The target is a TIGR01777 family protein from Gammaproteobacteria. Its binding site combines helices and loops, with hydrophobic side chains lying among polar ones.

Target sequence: MFIYVILLYKIQREYKLKKIVIAGGSGYIGSSFQKKFKDKYQIKILTRSPKNTYDINELEDCDIIINLAGETIFPNRWTKSRKAKLQQSRYFYSKELLEAAEKFNVSHYVQASAISYYPPSKTKIYSEDDVIKMSANFSSKLVHKWESSINFSTNKNYSLLRIGPVIGSKSNFVIPLFLQFNNFLGGNIGSGEQILSWIHIEDVIDSMEFIINRKIFGPVNLVSPNPVTNHEMSEMIARVLHRPNYLHLPEVFYKTLFGNASELLLEGQNVEPKKLLESGFNFKFSDFSKAFKDSI

Starting binder, an 80-residue minibinder: SDAEENAIEYRRLMRMARIYRRIIRALTDIIEWLLREIAKAGGKRRKKLEFALFLAYLARFYVQIKLHITEVQMKEIENQ

Computed backbone of the complex, before any changes:
Amino acid sequence: MFIYVILLYKIQREYKLKKIVIAGGSGYIGSSFQKKFKDKYQIKILTRSPKNTYDINELEDCDIIINLAGETIFPNRWTKSRKAKLQQSRYFYSKELLEAAEKFNVSHYVQASAISYYPPSKTKIYSEDDVIKMSANFSSKLVHKWESSINFSTNKNYSLLRIGPVIGSKSNFVIPLFLQFNNFLGGNIGSGEQILSWIHIEDVIDSMEFIINRKIFGPVNLVSPNPVTNHEMSEMIARVLHRPNYLHLPEVFYKTLFGNASELLLEGQNVEPKKLLESGFNFKFSDFSKAFKDSI
Amino acid sequence: SDAEENAIEYRRLMRMARIYRRIIRALTDIIEWLLREIAKAGGKRRKKLEFALFLAYLARFYVQIKLHITEVQMKEIENQ
């Protein structure tokens, strides 16, 4: 039976594959990773039970845990209460996964983080060598608290993925920008000088696999090597969509409308992917215009 | 139960999304009408029509954002 032999071969190859368990993997990054790498790894997506728990026994025989539960990059107009509840749930969930990774001696634990770990700056270029000890910035404090759940002194097999704004088809970053400019409402946000350290979804998932395959531990910046200012981004989007870039709203408009959350729009940081570059990672999308054009 | 609450919330979100899509369609028709009228108009009437067009684009953007948020919430329920 020719078909039967093909099925047996497929089953035998799956038993030889490293097992990756992805928490929060039904989201954009997790589903994209599974779709691309389903034939290279035995991938299991963890889902929450009705009691908001996981069967910890599913983790006993896994080689790699990828925790994407903290991957929310652009929280929209959620209420303060709902945002706080989501963050608390993800914090406790991440602690459970970290505990399981230590209990079962998982070979590699990967946790999503964000580049907002680095405080806003127009002049500083951050790398993974920059350790931020104290910050007055709200977002930087929040990410610092998220990362504090990992104790590298007790287990060296952890990676923290500090992910920039993700560009991709139907990404939560691209859709609002497309809608704004497509409605002839395009413009700079505040001064337009704030730096966007973006990354394309293909480079996110490829770098995740690269990190796992090369056993790159510690913090890793998942960003394009070619950041853009908000003004440069707005001009590029306008050009790609054949739309004007004229509605430049001042900083006070965003502060009035969004309060403290406005810093997510008005401030940025120049982050370089030092570990990825030094390890020989090749970016597929290093140009913003190309990445945005691929995403629409 | 959480499953029952999710089903009720999902149906509510579906109804909201249908309403937003109808509003977006109506605003798109209004925008197309305004563009035709602007092409025929001059002077003060043209300026009034151009301001109305700006407001229509703003309204459509707002409703499109509301629809997007609704669709994200539906997808979060689907992924649970």

The binder's second helix lies along the site, reaching target residues from L185 and N183 to W78 and S26. Every structure and outcome here is computed, and none has been confirmed by experiment. Each step makes one or more swaps in the parent sequence, the best binder so far, and is compared with it.

Problem: Binder E76 rests against target W78. What does E to V at position 76 do?

Solution: The variant underperforms badly in silico, and its placement becomes uncertain. Valine is short, uncharged and less suited to helices, so it may replace glutamate poorly.

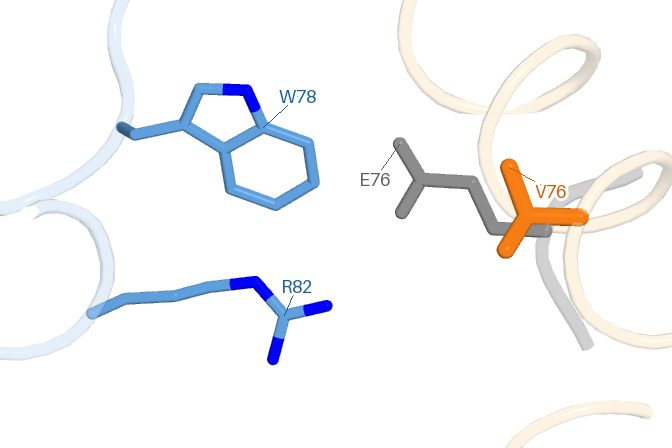
E to V at position 76, overlaid on the parent's pose near W78 and R82, with the old side chain gray, the new one orange and target residues blue. Each close-up shows one of several predicted models, with close polar atoms joined by dashes; only those that persist from model to model count as bonds in the text.

Problem: Binder Q73 has no consistent contact with the target. How does Q to V at position 73 fare?

Solution: It is expected to be a much weaker binder, with no reliable pose. Contacts do not explain this, though a beta-branched residue could unsettle the helix.

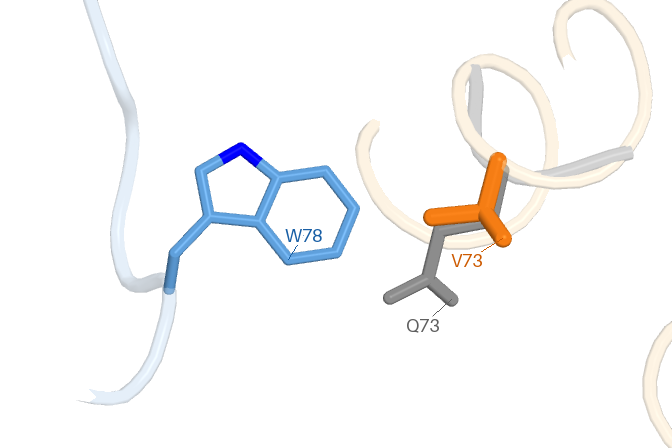
Q to V at position 73, overlaid on the parent's pose near target W78.

Problem: Binder L58 grazes target L185, and binder N79 lies against target S26. What follows from L to F at position 58 with N to F at position 79?

Solution: The pair underperforms by a wide margin in silico and cannot be placed with confidence. Either ring might be too bulky, but their effects cannot be separated.

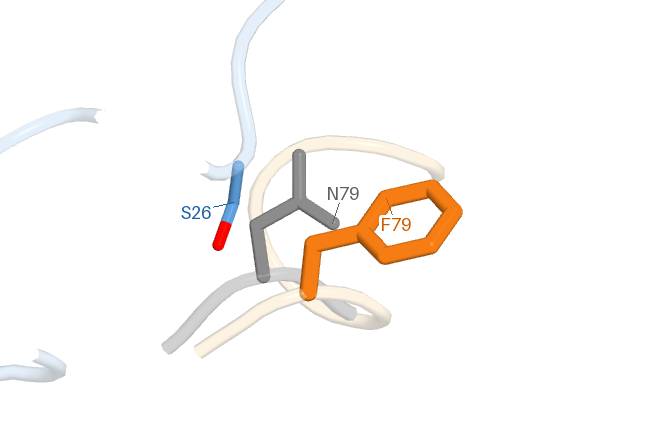
N to F at position 79, overlaid on the parent's pose beside target S26.

Problem: Binder R60 hydrogen-bonds to target N183, while L58 brushes target L185. What about L to W at position 58 with R to A at position 60?

Solution: A far weaker binder is expected, and the pose is unclear. Alanine cannot make the side-chain hydrogen bond, and tryptophan adds bulk; either could be responsible.

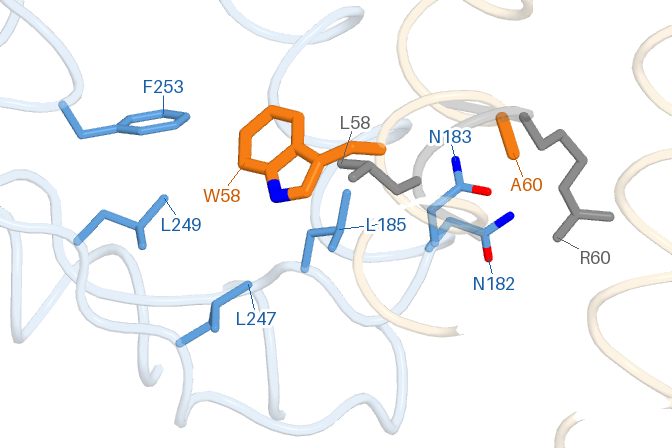
L to W at position 58 and R to A at position 60, with target residues including N183, L185 and F253.

Problem: Binder F61 nestles among target L179, Q180, N183 and L185, whereas Q73 has no regular partner. What happens with F to I at position 61 and Q to H at position 73?

Solution: In silico, this step underperforms heavily, leaving no dependable pose. Isoleucine probably covers less surface than the ring, although the histidine may also matter.

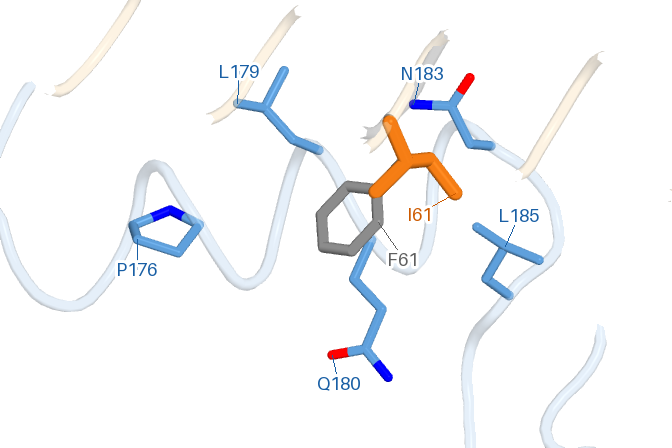
F to I at position 61, overlaid on the parent's pose among target L179, Q180, N183 and L185.

Problem: From the same two residues, what does F to D at position 61 with Q to Y at position 73 give?

Solution: The design is expected to be a much weaker binder, and its docking is unresolved. A charge between the target's leucines would plausibly be costly, but the tyrosine's share is unknown.

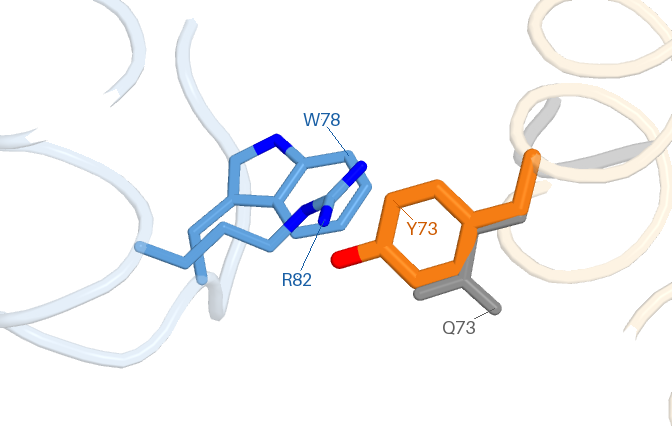
Q to Y at position 73, overlaid on the parent's pose near target W78 and R82.

Problem: Binder I65 sits against target P176. How does I to W at position 65 compare?

Solution: It underperforms sharply in silico, without a trustworthy pose. Both residues are hydrophobic, so the large, rigid indole may simply not fit.

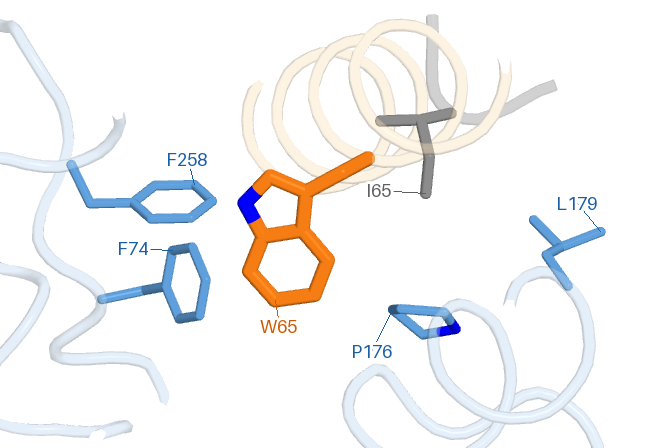
I to W at position 65, with target F74, P176, L179 and F258.

Problem: Binder D2, in the first helix, only skims target P50. What comes of D to Y at position 2?

Solution: A much weaker binder is expected, with no settled position on the target. So faint a contact explains little; aspartate may instead help stabilize the start of its helix.

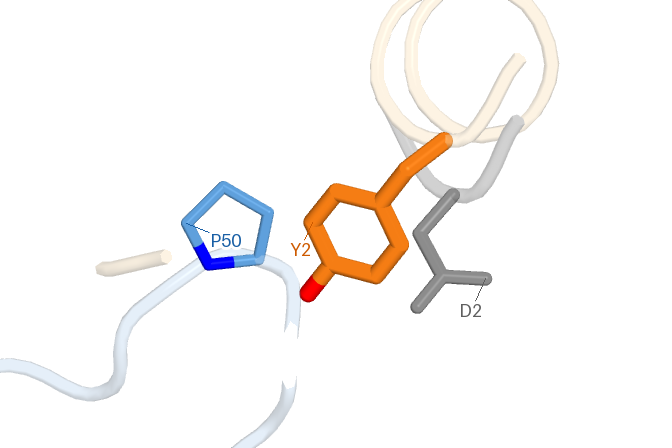
D to Y at position 2, overlaid on the parent's pose near target P50.

Problem: Binder Q64 leans on target L179 and hydrogen-bonds to target N183. What does Q to I at position 64 do?

Solution: The swap greatly underperforms in silico, and the pose becomes doubtful. Isoleucine could still meet a leucine but lacks glutamine's amide, suggesting that the hydrogen bond matters.

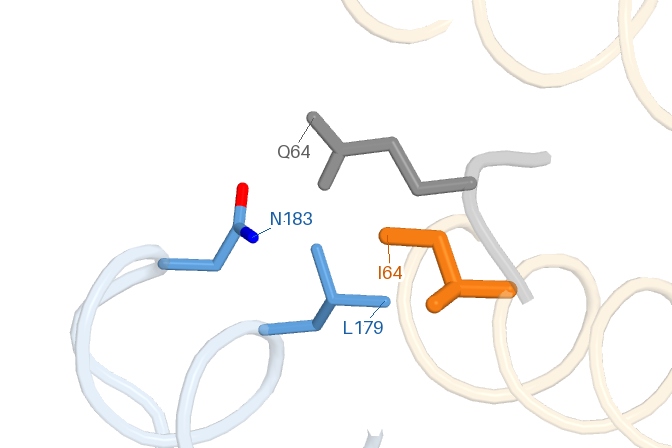
Q to I at position 64, with target L179 and N183.

Problem: Binder L58 makes only glancing contact with target L185. How does L to M at position 58 fare alone?

Solution: Despite the similar chemistry, a far weaker binder is expected, with no clear pose. The contacts offer no explanation, but the results with phenylalanine, tryptophan and methionine are all consistent with a preference for leucine's shape.

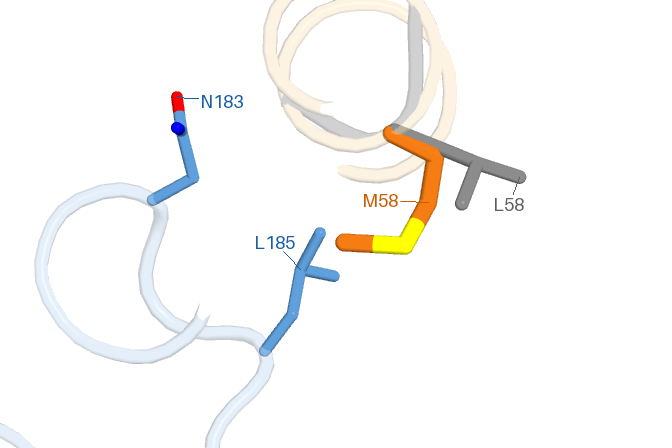
L to M at position 58, overlaid on the parent's pose near target N183 and L185.

Problem: Binder K47 has no lasting target contact, and Y57 lies against target N183 and F184. What follows from K to E at position 47 with Y to F at position 57?

Solution: This design outperforms by a wide margin in silico and becomes the parent sequence. Binder E47 also lacks a steady contact, and F57 keeps the tyrosine's partners. The charge reversal or the lost hydroxyl might help, but the contacts do not say which.

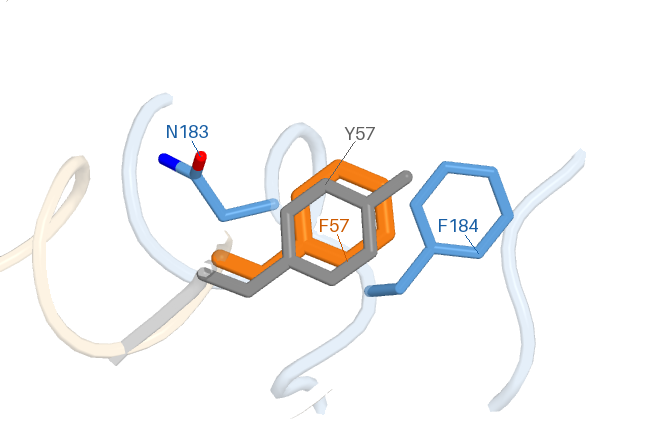
Y to F at position 57, with target N183 and F184.

Problem: Binder F57 now meets target N183 and F184, and Q64 touches target L179 while hydrogen-bonding to N183. What about F to L at position 57 with Q to H at position 64?

Solution: The pair is expected to be a much weaker binder and has no reliable placement. Losing glutamine would fit the earlier result at position 64, though leucine could contribute too.

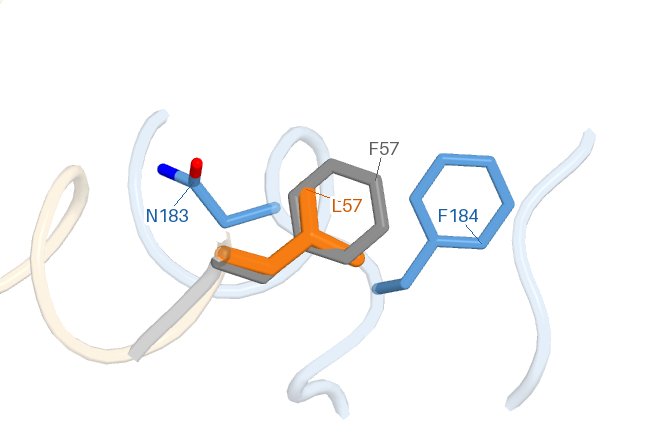
F to L at position 57, overlaid on the parent's pose beside target N183 and F184.

Problem: Binder H68 rests on target I175. What does H to F at position 68 do?

Solution: It outperforms in silico and becomes the parent sequence. The pose shifts, and F68 contacts target N172 and P176 as well as I175. A larger, nonpolar ring likely suits this mostly hydrophobic patch better than histidine.

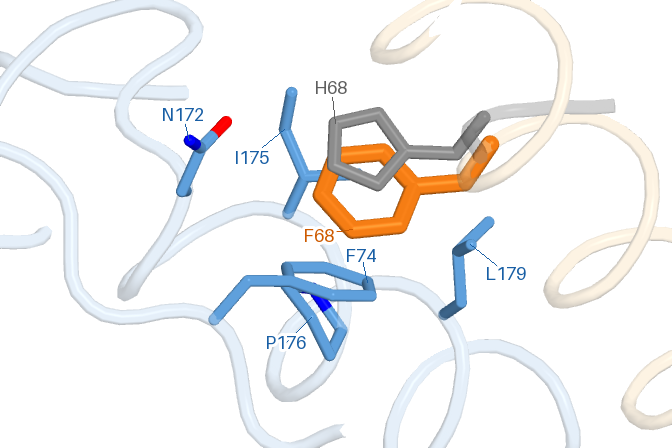
H to F at position 68, with target F74, N172, I175, P176 and L179.

Problem: Binder F54 lies against target L185. How does F to T at position 54 compare?

Solution: Expect a far weaker binder, whose pose is uncertain. Small, polar threonine probably cannot replace the ring's hydrophobic contact.

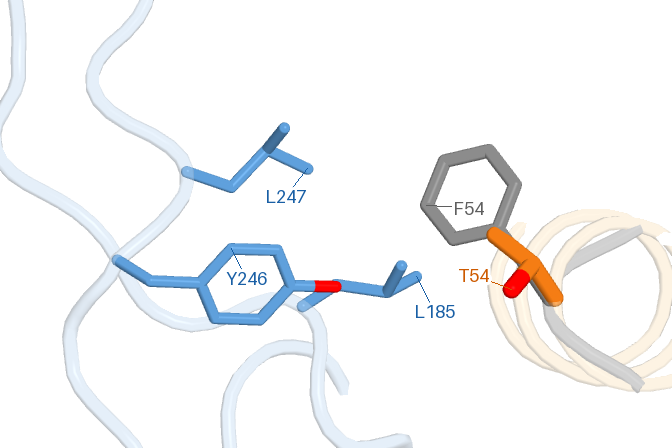
F to T at position 54, overlaid on the parent's pose near target L185, Y246 and L247.

Problem: Binder F57 sits against target N183 and F184. What happens with F to R at position 57?

Solution: The variant is expected to be a stronger binder and is carried forward as the parent sequence. Binder R57 keeps both partners, the pose shifts, and binder N79 gains a hydrogen bond to target S26. Arginine's long chain and flat, charged tip may suit an amide beside an aromatic ring, although the gain could come from the shift.

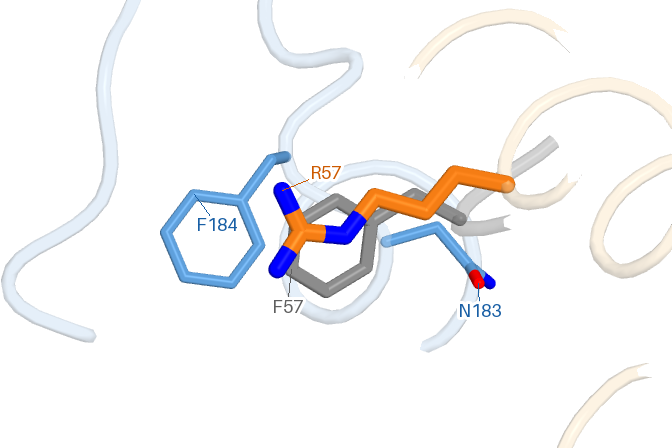
F to R at position 57, with target N183 and F184.

Problem: In this parent, binder F54 contacts target L185 and L247, and E76 forms a salt bridge with target R82. What does F to D at position 54 with E to M at position 76 give?

Solution: It underperforms severely in silico and cannot be positioned reliably. Aspartate would put a charge against leucines, and methionine cannot form the salt bridge. Either may hurt, as single swaps at both positions do.

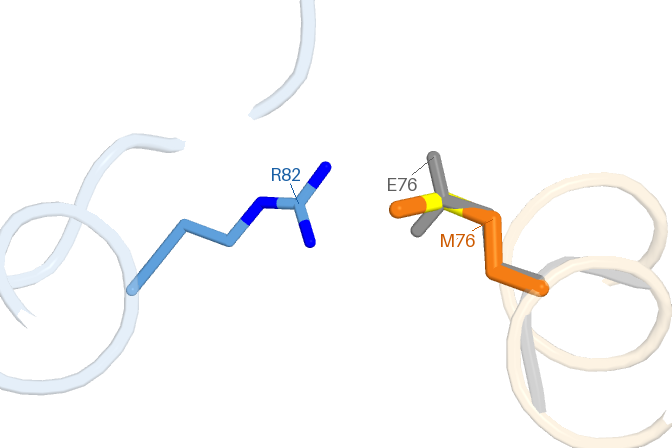
E to M at position 76, overlaid on the parent's pose near target R82.

The best design carries K to E at position 47, Y to R at position 57 and H to F at position 68. It far outperforms the start in silico, and its interface is predicted with confidence.

Final sequence: SDAEENAIEYRRLMRMARIYRRIIRALTDIIEWLLREIAKAGGKRREKLEFALFLARLARFYVQIKLFITEVQMKEIENQ

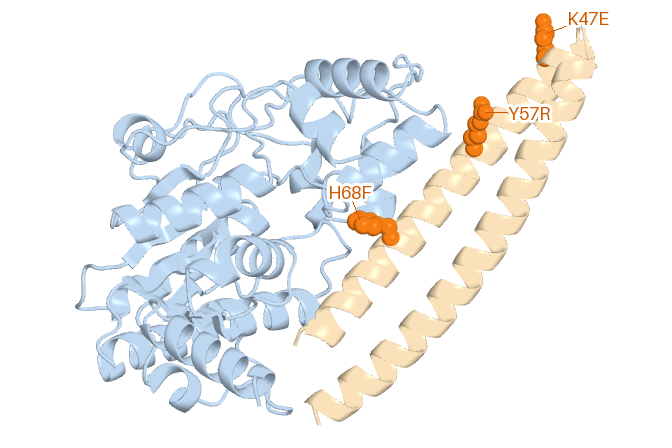
The final complex, with the target pale blue, the binder pale orange and the side chains that differ from the start as orange spheres.

For this target, the predictions favor a helix with a well-fitted hydrophobic face. Phenylalanines at binder positions 54, 61 and 68 cover the target around L185, L179 and I175, respectively. Binder L58 meets target F253, and I65 meets target P176, L257 and F258. Binder Y62, K66 and I69 extend this face, though no step tests them.

The favored polar contacts are binder Q64 and R60 hydrogen-bonding to target N183, E76 pairing with target R82, and N79 bonding to target S26, though R60 and N79 are never swapped alone. Arginine is preferred to phenylalanine at position 57, and E47 is retained without its own effect being known.

The predictions disfavor small polar residues at 54, methionine at 58, tryptophan at 65, and nonpolar replacements at 64 or 76. They also urge caution with binder D2 and Q73, where swaps are costly despite little or no target contact.